Client: The target is an S24 family peptidase from Lactobacillus, possibly just one domain of it: MSNRKKLPKNLEKLSPDDFMLIPLLESLKLGVNNFAPSNIADYIKIYHPTKFDKSHSLFAVKCKDNNLEPQIFKNDIMIIHPQQTAKFGDIVAFKTPYSITFGKVIDAGHVGFVNKKSQYFPGAKVDLGIVGRVISVRRVL

The starting design is a 94-residue minibinder: MSEEIAEEILEILEEARRAKEEIEEEMAKVQFAYINFLININESRLTEEEYEEVERIERRYERIMDRAFRALRALKRLIRRLEELVEELEEEEE

What is the site like?

Consultant: It spans target strands carrying Phe19, Tyr43, Phe59 and Pro82, and loops carrying Asp17, Phe35, His56 and Gln84. Every structure and outcome here is a model's prediction, plausible but unverified by experiment. Each variant is compared with the parent, the best design so far.

Client: Is binding preserved with R77H and R80K, in the binder's second helix?

Consultant: The starting design has no reliable placement, so neither arginine has a known partner. Predicted binding is essentially unchanged. The variant is no better placed, and the parent stays.

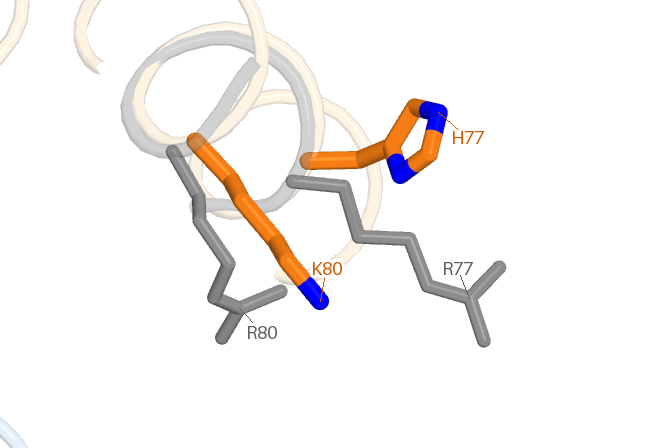
R77H and R80K, with the old binder overlaid on the new pose and no target residue within range; close-ups show old side chains gray, new ones orange and target residues blue. Dashes in these pictures mark polar contacts in a single prediction; the description keeps to bonds found in a majority of the models.

Client: With Y61P and R77I in that helix, would binding suffer?

Consultant: Again, the old contacts are unknown. Yes, predicted binding suffers, and both swaps are dropped. Proline may disrupt the helix, but without a trustworthy pose that is only a guess.

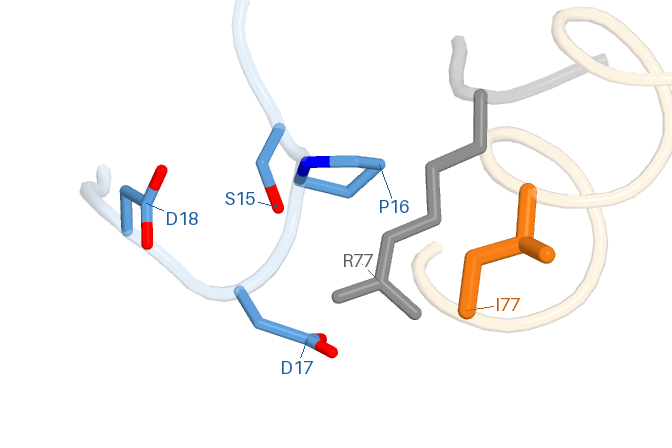
R77I near target Ser15, Pro16, Asp17 and Asp18.

Client: What happens to affinity with I39Y in the first helix and E92G in the second?

Consultant: Neither old residue has an assignable partner. Predicted affinity falls, so neither swap is kept. The placement remains uncertain, leaving no contacts to explain the loss.

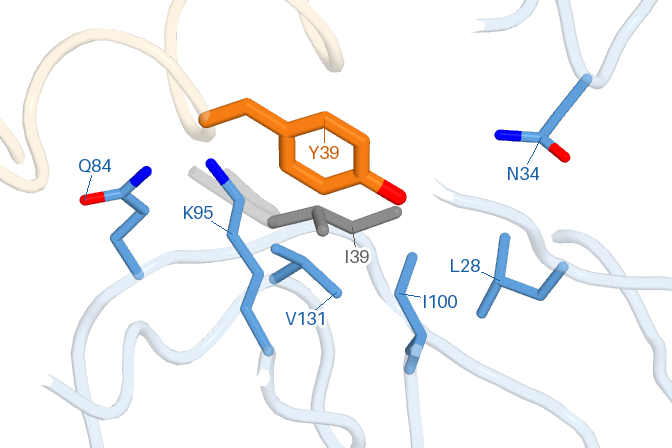
I39Y, with the old binder overlaid on the new pose, near target Asn34, Lys95 and Val131.

Client: Do N42D and E43W, in the loop between the helices, improve recognition?

Consultant: The contacts of Asn42 and Glu43 are likewise unknown. Yes, predicted recognition improves greatly, and this becomes the parent. The binder now has a defined pose, with Trp43 against target Gln84 and Asp42 making no lasting contact. The broad indole may anchor the loop, though the swaps share the credit.

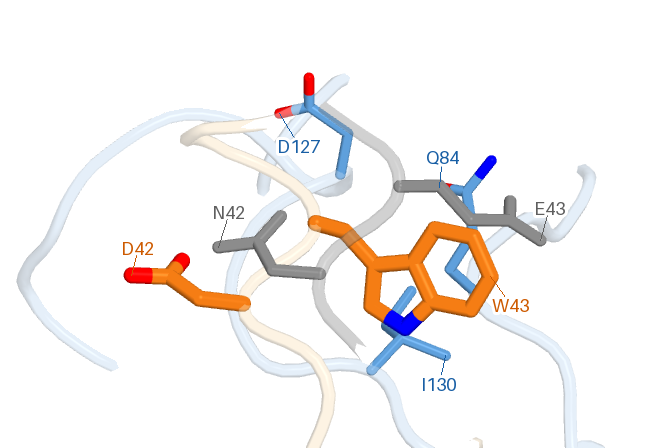
N42D and E43W near target Gln84, Asp127 and Ile130.

Client: Is binding preserved with F69V, in the second helix?

Consultant: Binder Phe69 rests against target Phe19, Met20 and His56. No, predicted binding is reduced, and Phe69 stays. Valine only grazes His56, and the pose shifts: binder Asp66 gains a hydrogen bond to His56, while binder Arg73 loses its salt bridge to target Asp18. Valine is probably too small to cover this largely hydrophobic patch.

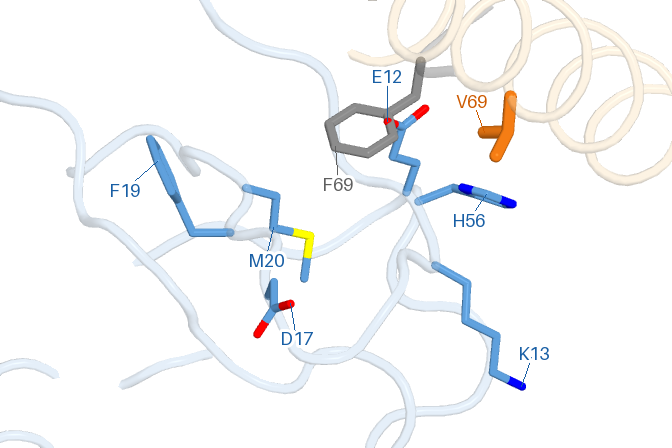
F69V near target Phe19, Met20 and His56.

Client: Would binding suffer with Y34Q and N40R, in the first helix?

Consultant: Binder Tyr34 brushes target Ser57, and Asn40 hydrogen-bonds to the backbone of target Gly31. No, binding is expected to hold steady, and the parent stays. Gln34 has no steady partner, Arg40 skims target Gly31 and Val32, and binder Asn36 loses hold of Val32. Those loop contacts appear dispensable.

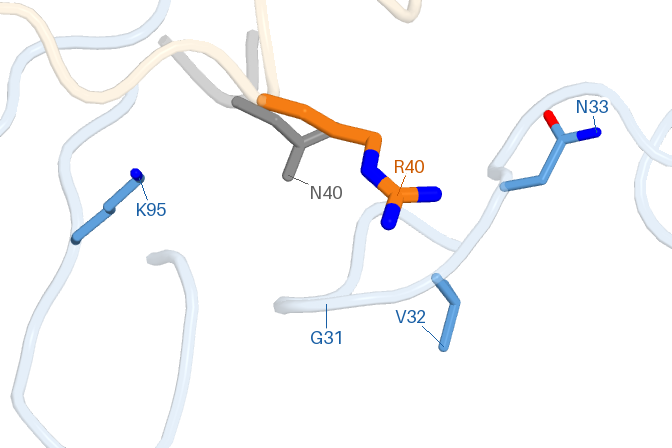
N40R near target Gly31, Val32 and Asn33.

Client: What happens to affinity with I35E and R80G, one in each helix?

Consultant: Binder Ile35 nestles among target Phe35, Ser57, Phe59 and Pro82, while Arg80 forms a salt bridge with target Asp17. Predicted affinity falls, and both swaps are discarded. Glu35 keeps only Pro82, Gly80 loses the bridge, and the pose shifts, rearranging neighboring contacts. A charge in a greasy pocket and a missing ion pair could each contribute.

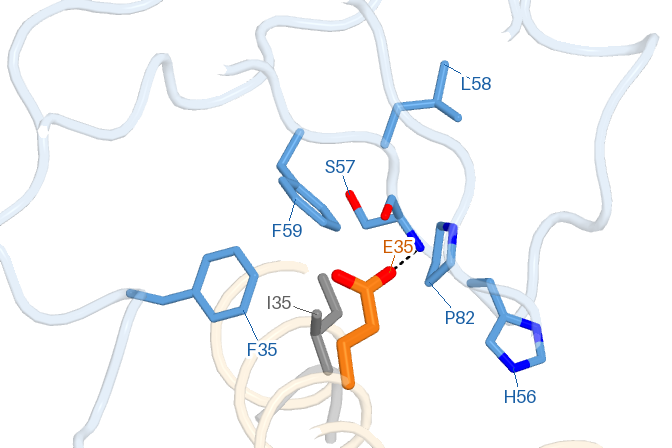
I35E near target Phe35, Ser57, Phe59 and Pro82.

Client: Do W43R in the loop and M65N in the second helix improve recognition?

Consultant: Binder Trp43 lies against target Gln84, and Met65 against target His56. No, predicted recognition is about the same, so the parent stays. In a different pose, Arg43 hydrogen-bonds to Gln84 and Asn65 to the backbone of target Ser55. Polar bonds may offset the lost packing, so tryptophan seems not to be the only option.

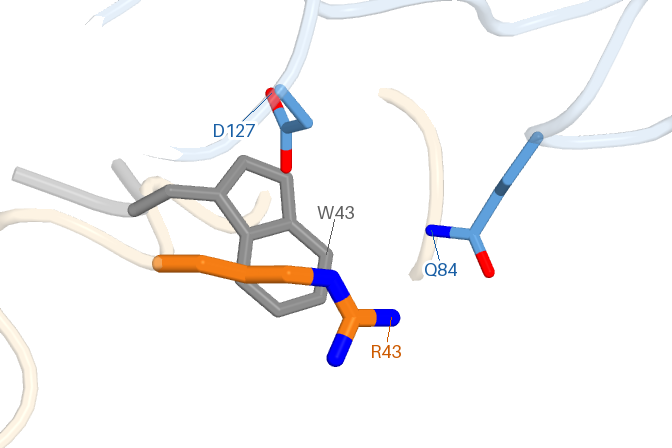
W43R, with the old binder overlaid on the new pose, near target Gln84 and Asp127.

Client: Is binding preserved with K76R, in the second helix?

Consultant: Binder Lys76 has no lasting contact with the target. Predicted binding is preserved and improved, making this the parent. Arg76 packs against target Asp17 and Phe19 and hydrogen-bonds to both backbones. The charge is unchanged, so the gain likely comes from arginine's longer reach and its flat guanidinium group, which can donate several hydrogen bonds.

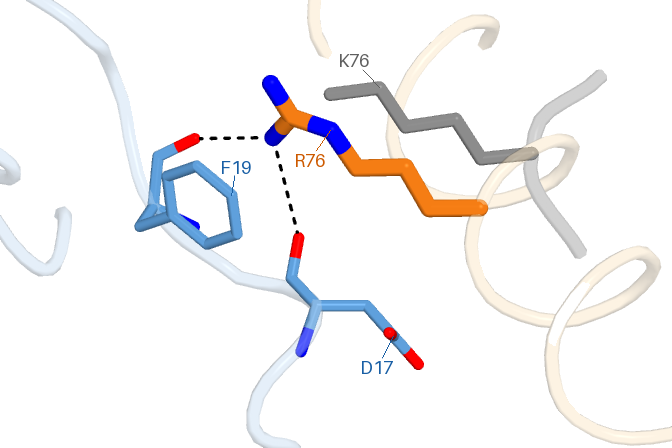
K76R near target Asp17 and Phe19.

Client: Would binding suffer with I35L and L38Y, in the first helix?

Consultant: Binder Ile35 touches target Phe35, Ser57 and Phe59, and Leu38 touches target Pro82. No, predicted binding actually improves, and both swaps carry forward. Leu35 keeps those partners, while Tyr38 covers Pro82 and also target Gln83. Binder Ile39 gains packing against target Phe35 and Val131, and binder Tyr51 against target Gln84, though binder Asn36 loses contacts. Broader packing probably helps, but neither swap is tested alone.

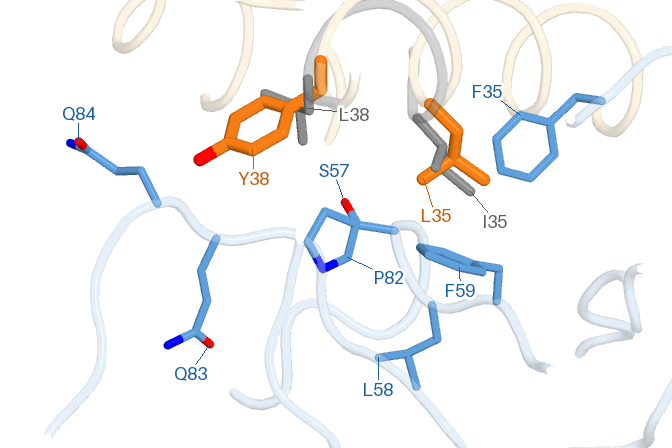
I35L and L38Y near target Phe35, Phe59, Pro82 and Gln83.

Client: What happens to affinity with E87L, late in the second helix?

Consultant: Binder Glu87 has no regular partner on the target. Predicted affinity holds steady, and the swap is left out. Leucine finds no partner either, so its hydrophobic surface presumably goes unused.

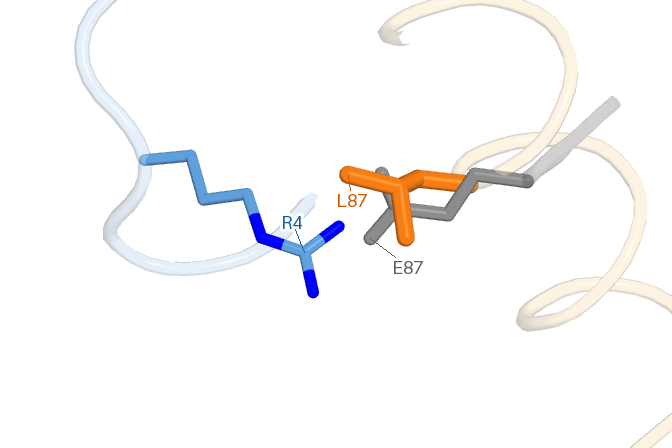
E87L near target Arg4.

Client: Does E24V, in the first helix, improve recognition?

Consultant: Binder Glu24 makes no sustained contact. No, predicted recognition is unaffected, and the parent stays. Valine also stays clear of the target, which likely explains why.

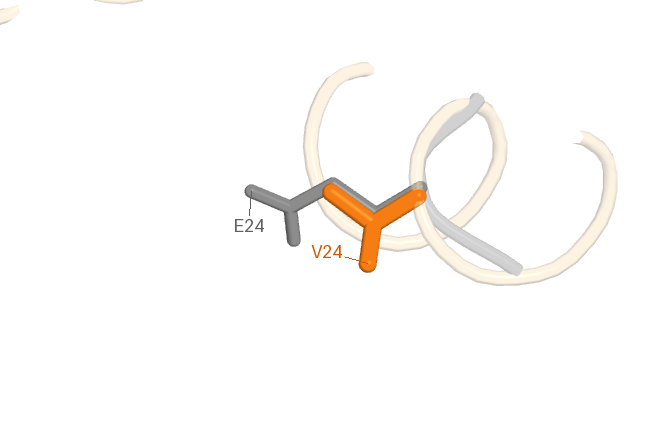
E24V, with no target residue close enough to draw.

Client: Is binding preserved when E24V joins A28L in the first helix and E84D in the second?

Consultant: None of the old residues touches the target steadily. Predicted binding is preserved and improved, and all three enter the parent. Val24 grazes target Leu21, Leu28 packs against target Tyr43, and Asp84 meets target Lys6. Binder Gln31 also gains a hydrogen bond to the backbone of target Leu58. Since E24V alone is neutral, the gain probably involves leucine reaching a ring that alanine cannot, aspartate lying beside a lysine, or both.

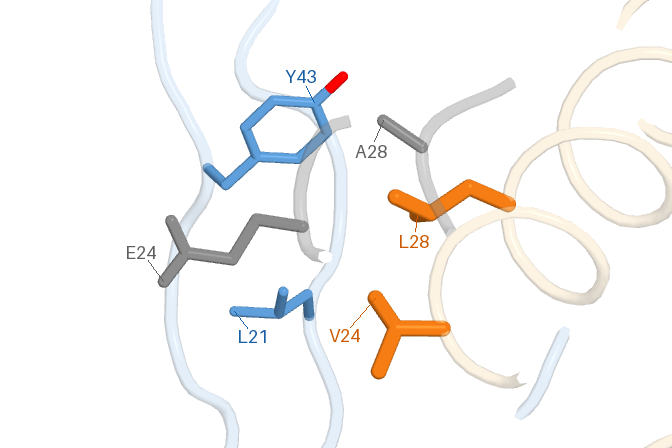
E24V and A28L near target Leu21 and Tyr43.

Client: Would binding suffer with Y38P in the first helix, plus F69I and E83V in the second?

Consultant: Binder Tyr38 covers target Pro82 and Gln83; Phe69 contacts target Asp18, Phe19, Met20, Pro49 and His56; Glu83 has no steady partner. Yes, predicted binding suffers badly, and all three are dropped. No reliable pose remains. Proline may distort the first helix, and isoleucine, like valine earlier, may not replace the ring at 69, but the blame cannot be divided.

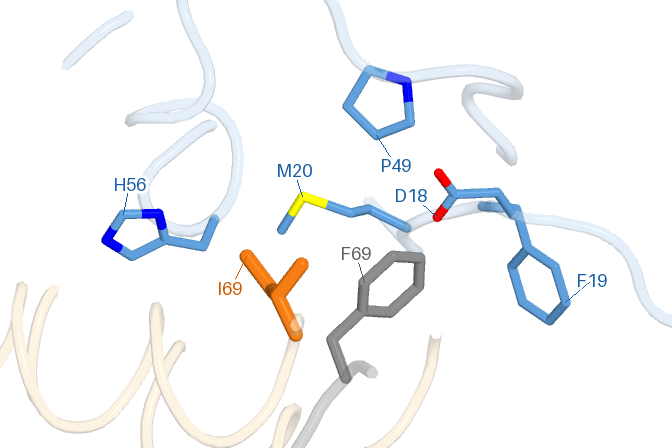
F69I near target Asp18, Phe19, Met20, Pro49 and His56.

Client: What happens to affinity with K20R in the first helix and E92L in the second?

Consultant: Neither binder Lys20 nor Glu92 engages the target. Predicted affinity holds steady, and the parent stays. Their replacements make no lasting contact either, suggesting both positions lie outside the interface.

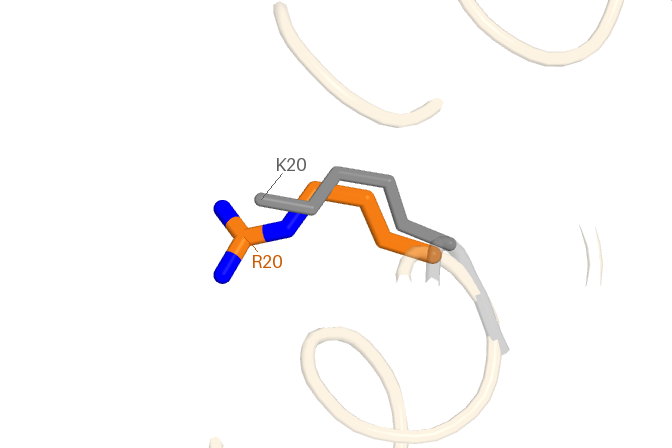
K20R, with no target residue close enough to draw.

Client: Do V24T and F32I in the first helix, with E90D in the second, improve recognition?

Consultant: Binder Val24 brushes target Leu21, Phe32 packs against target Pro23, Phe35, Ile40 and Tyr43, and Glu90 has no steady partner. No, predicted recognition is about the same, so the parent stays. Thr24 still brushes Leu21, Asp90 stays free, and Ile32 keeps only Phe35 and Ile40. Binder Leu28 and Gln31 now reach Leu21, and binder Leu35 reaches Pro23, while some other contacts lapse. The neighbors may be compensating for the smaller side chain.

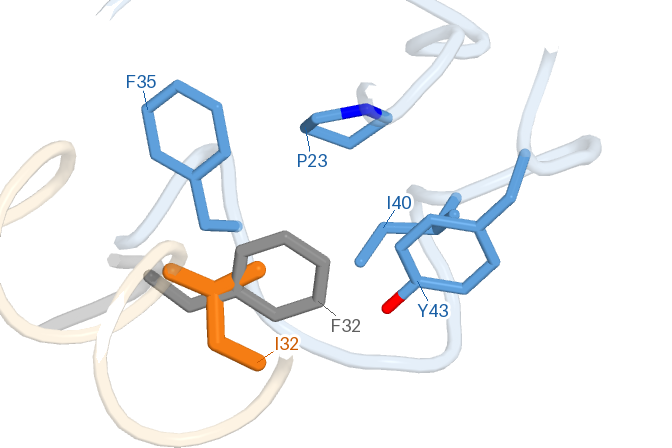
F32I near target Pro23, Phe35, Ile40 and Tyr43.

Client: Which design is best overall?

Consultant: The one carrying E24V, A28L, I35L, L38Y, N42D, E43W, K76R and E84D. It is predicted to bind far better than the start, with a confidently modelled interface: MSEEIAEEILEILEEARRAKEEIVEEMLKVQFAYLNFYINIDWSRLTEEEYEEVERIERRYERIMDRAFRALRALRRLIRRLEDLVEELEEEEE

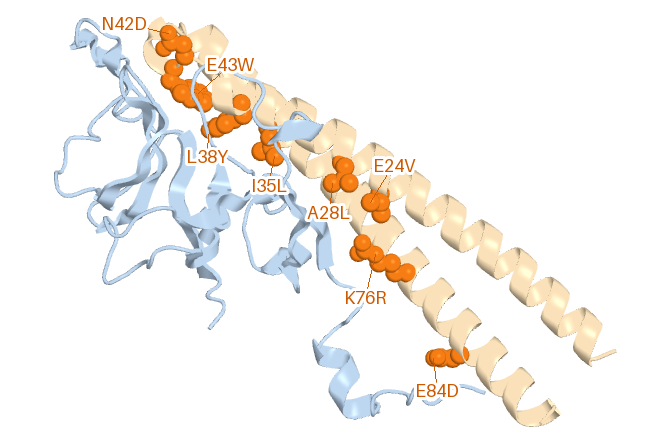
The final complex, with the target pale blue, the binder pale orange and side chains that differ from the start as orange spheres.

Client: So what does this target want from a binder?

Consultant: The predictions favor a hydrophobic face on the first helix. Binder Leu28, Phe32, Leu35 and Ile39 cover the target surface around Tyr43, Phe35 and Phe59, and Tyr38 lies over target Pro82 and Gln83. Isoleucine appears tolerable at 32. In the loop, position 43 favors a large side chain that reaches target Gln84, such as tryptophan or perhaps arginine.

On the second helix, they favor an aromatic ring at 69 against target Phe19, Met20 and His56, and arginine at 76 to reach the backbone around Phe19. Complementary charges surround these: binder Arg73 and Arg80 pair with target Asp18 and Asp17, while binder Glu58 and Glu88 pair with target Lys54 and Lys6.

They argue against shrinking Phe69. With less certainty, since these swaps come in combinations, they also disfavor charge at 35, glycine at 80 and proline within either helix. Swaps at binder positions 20, 87 and 92, which make no steady contact, bring no predicted gain.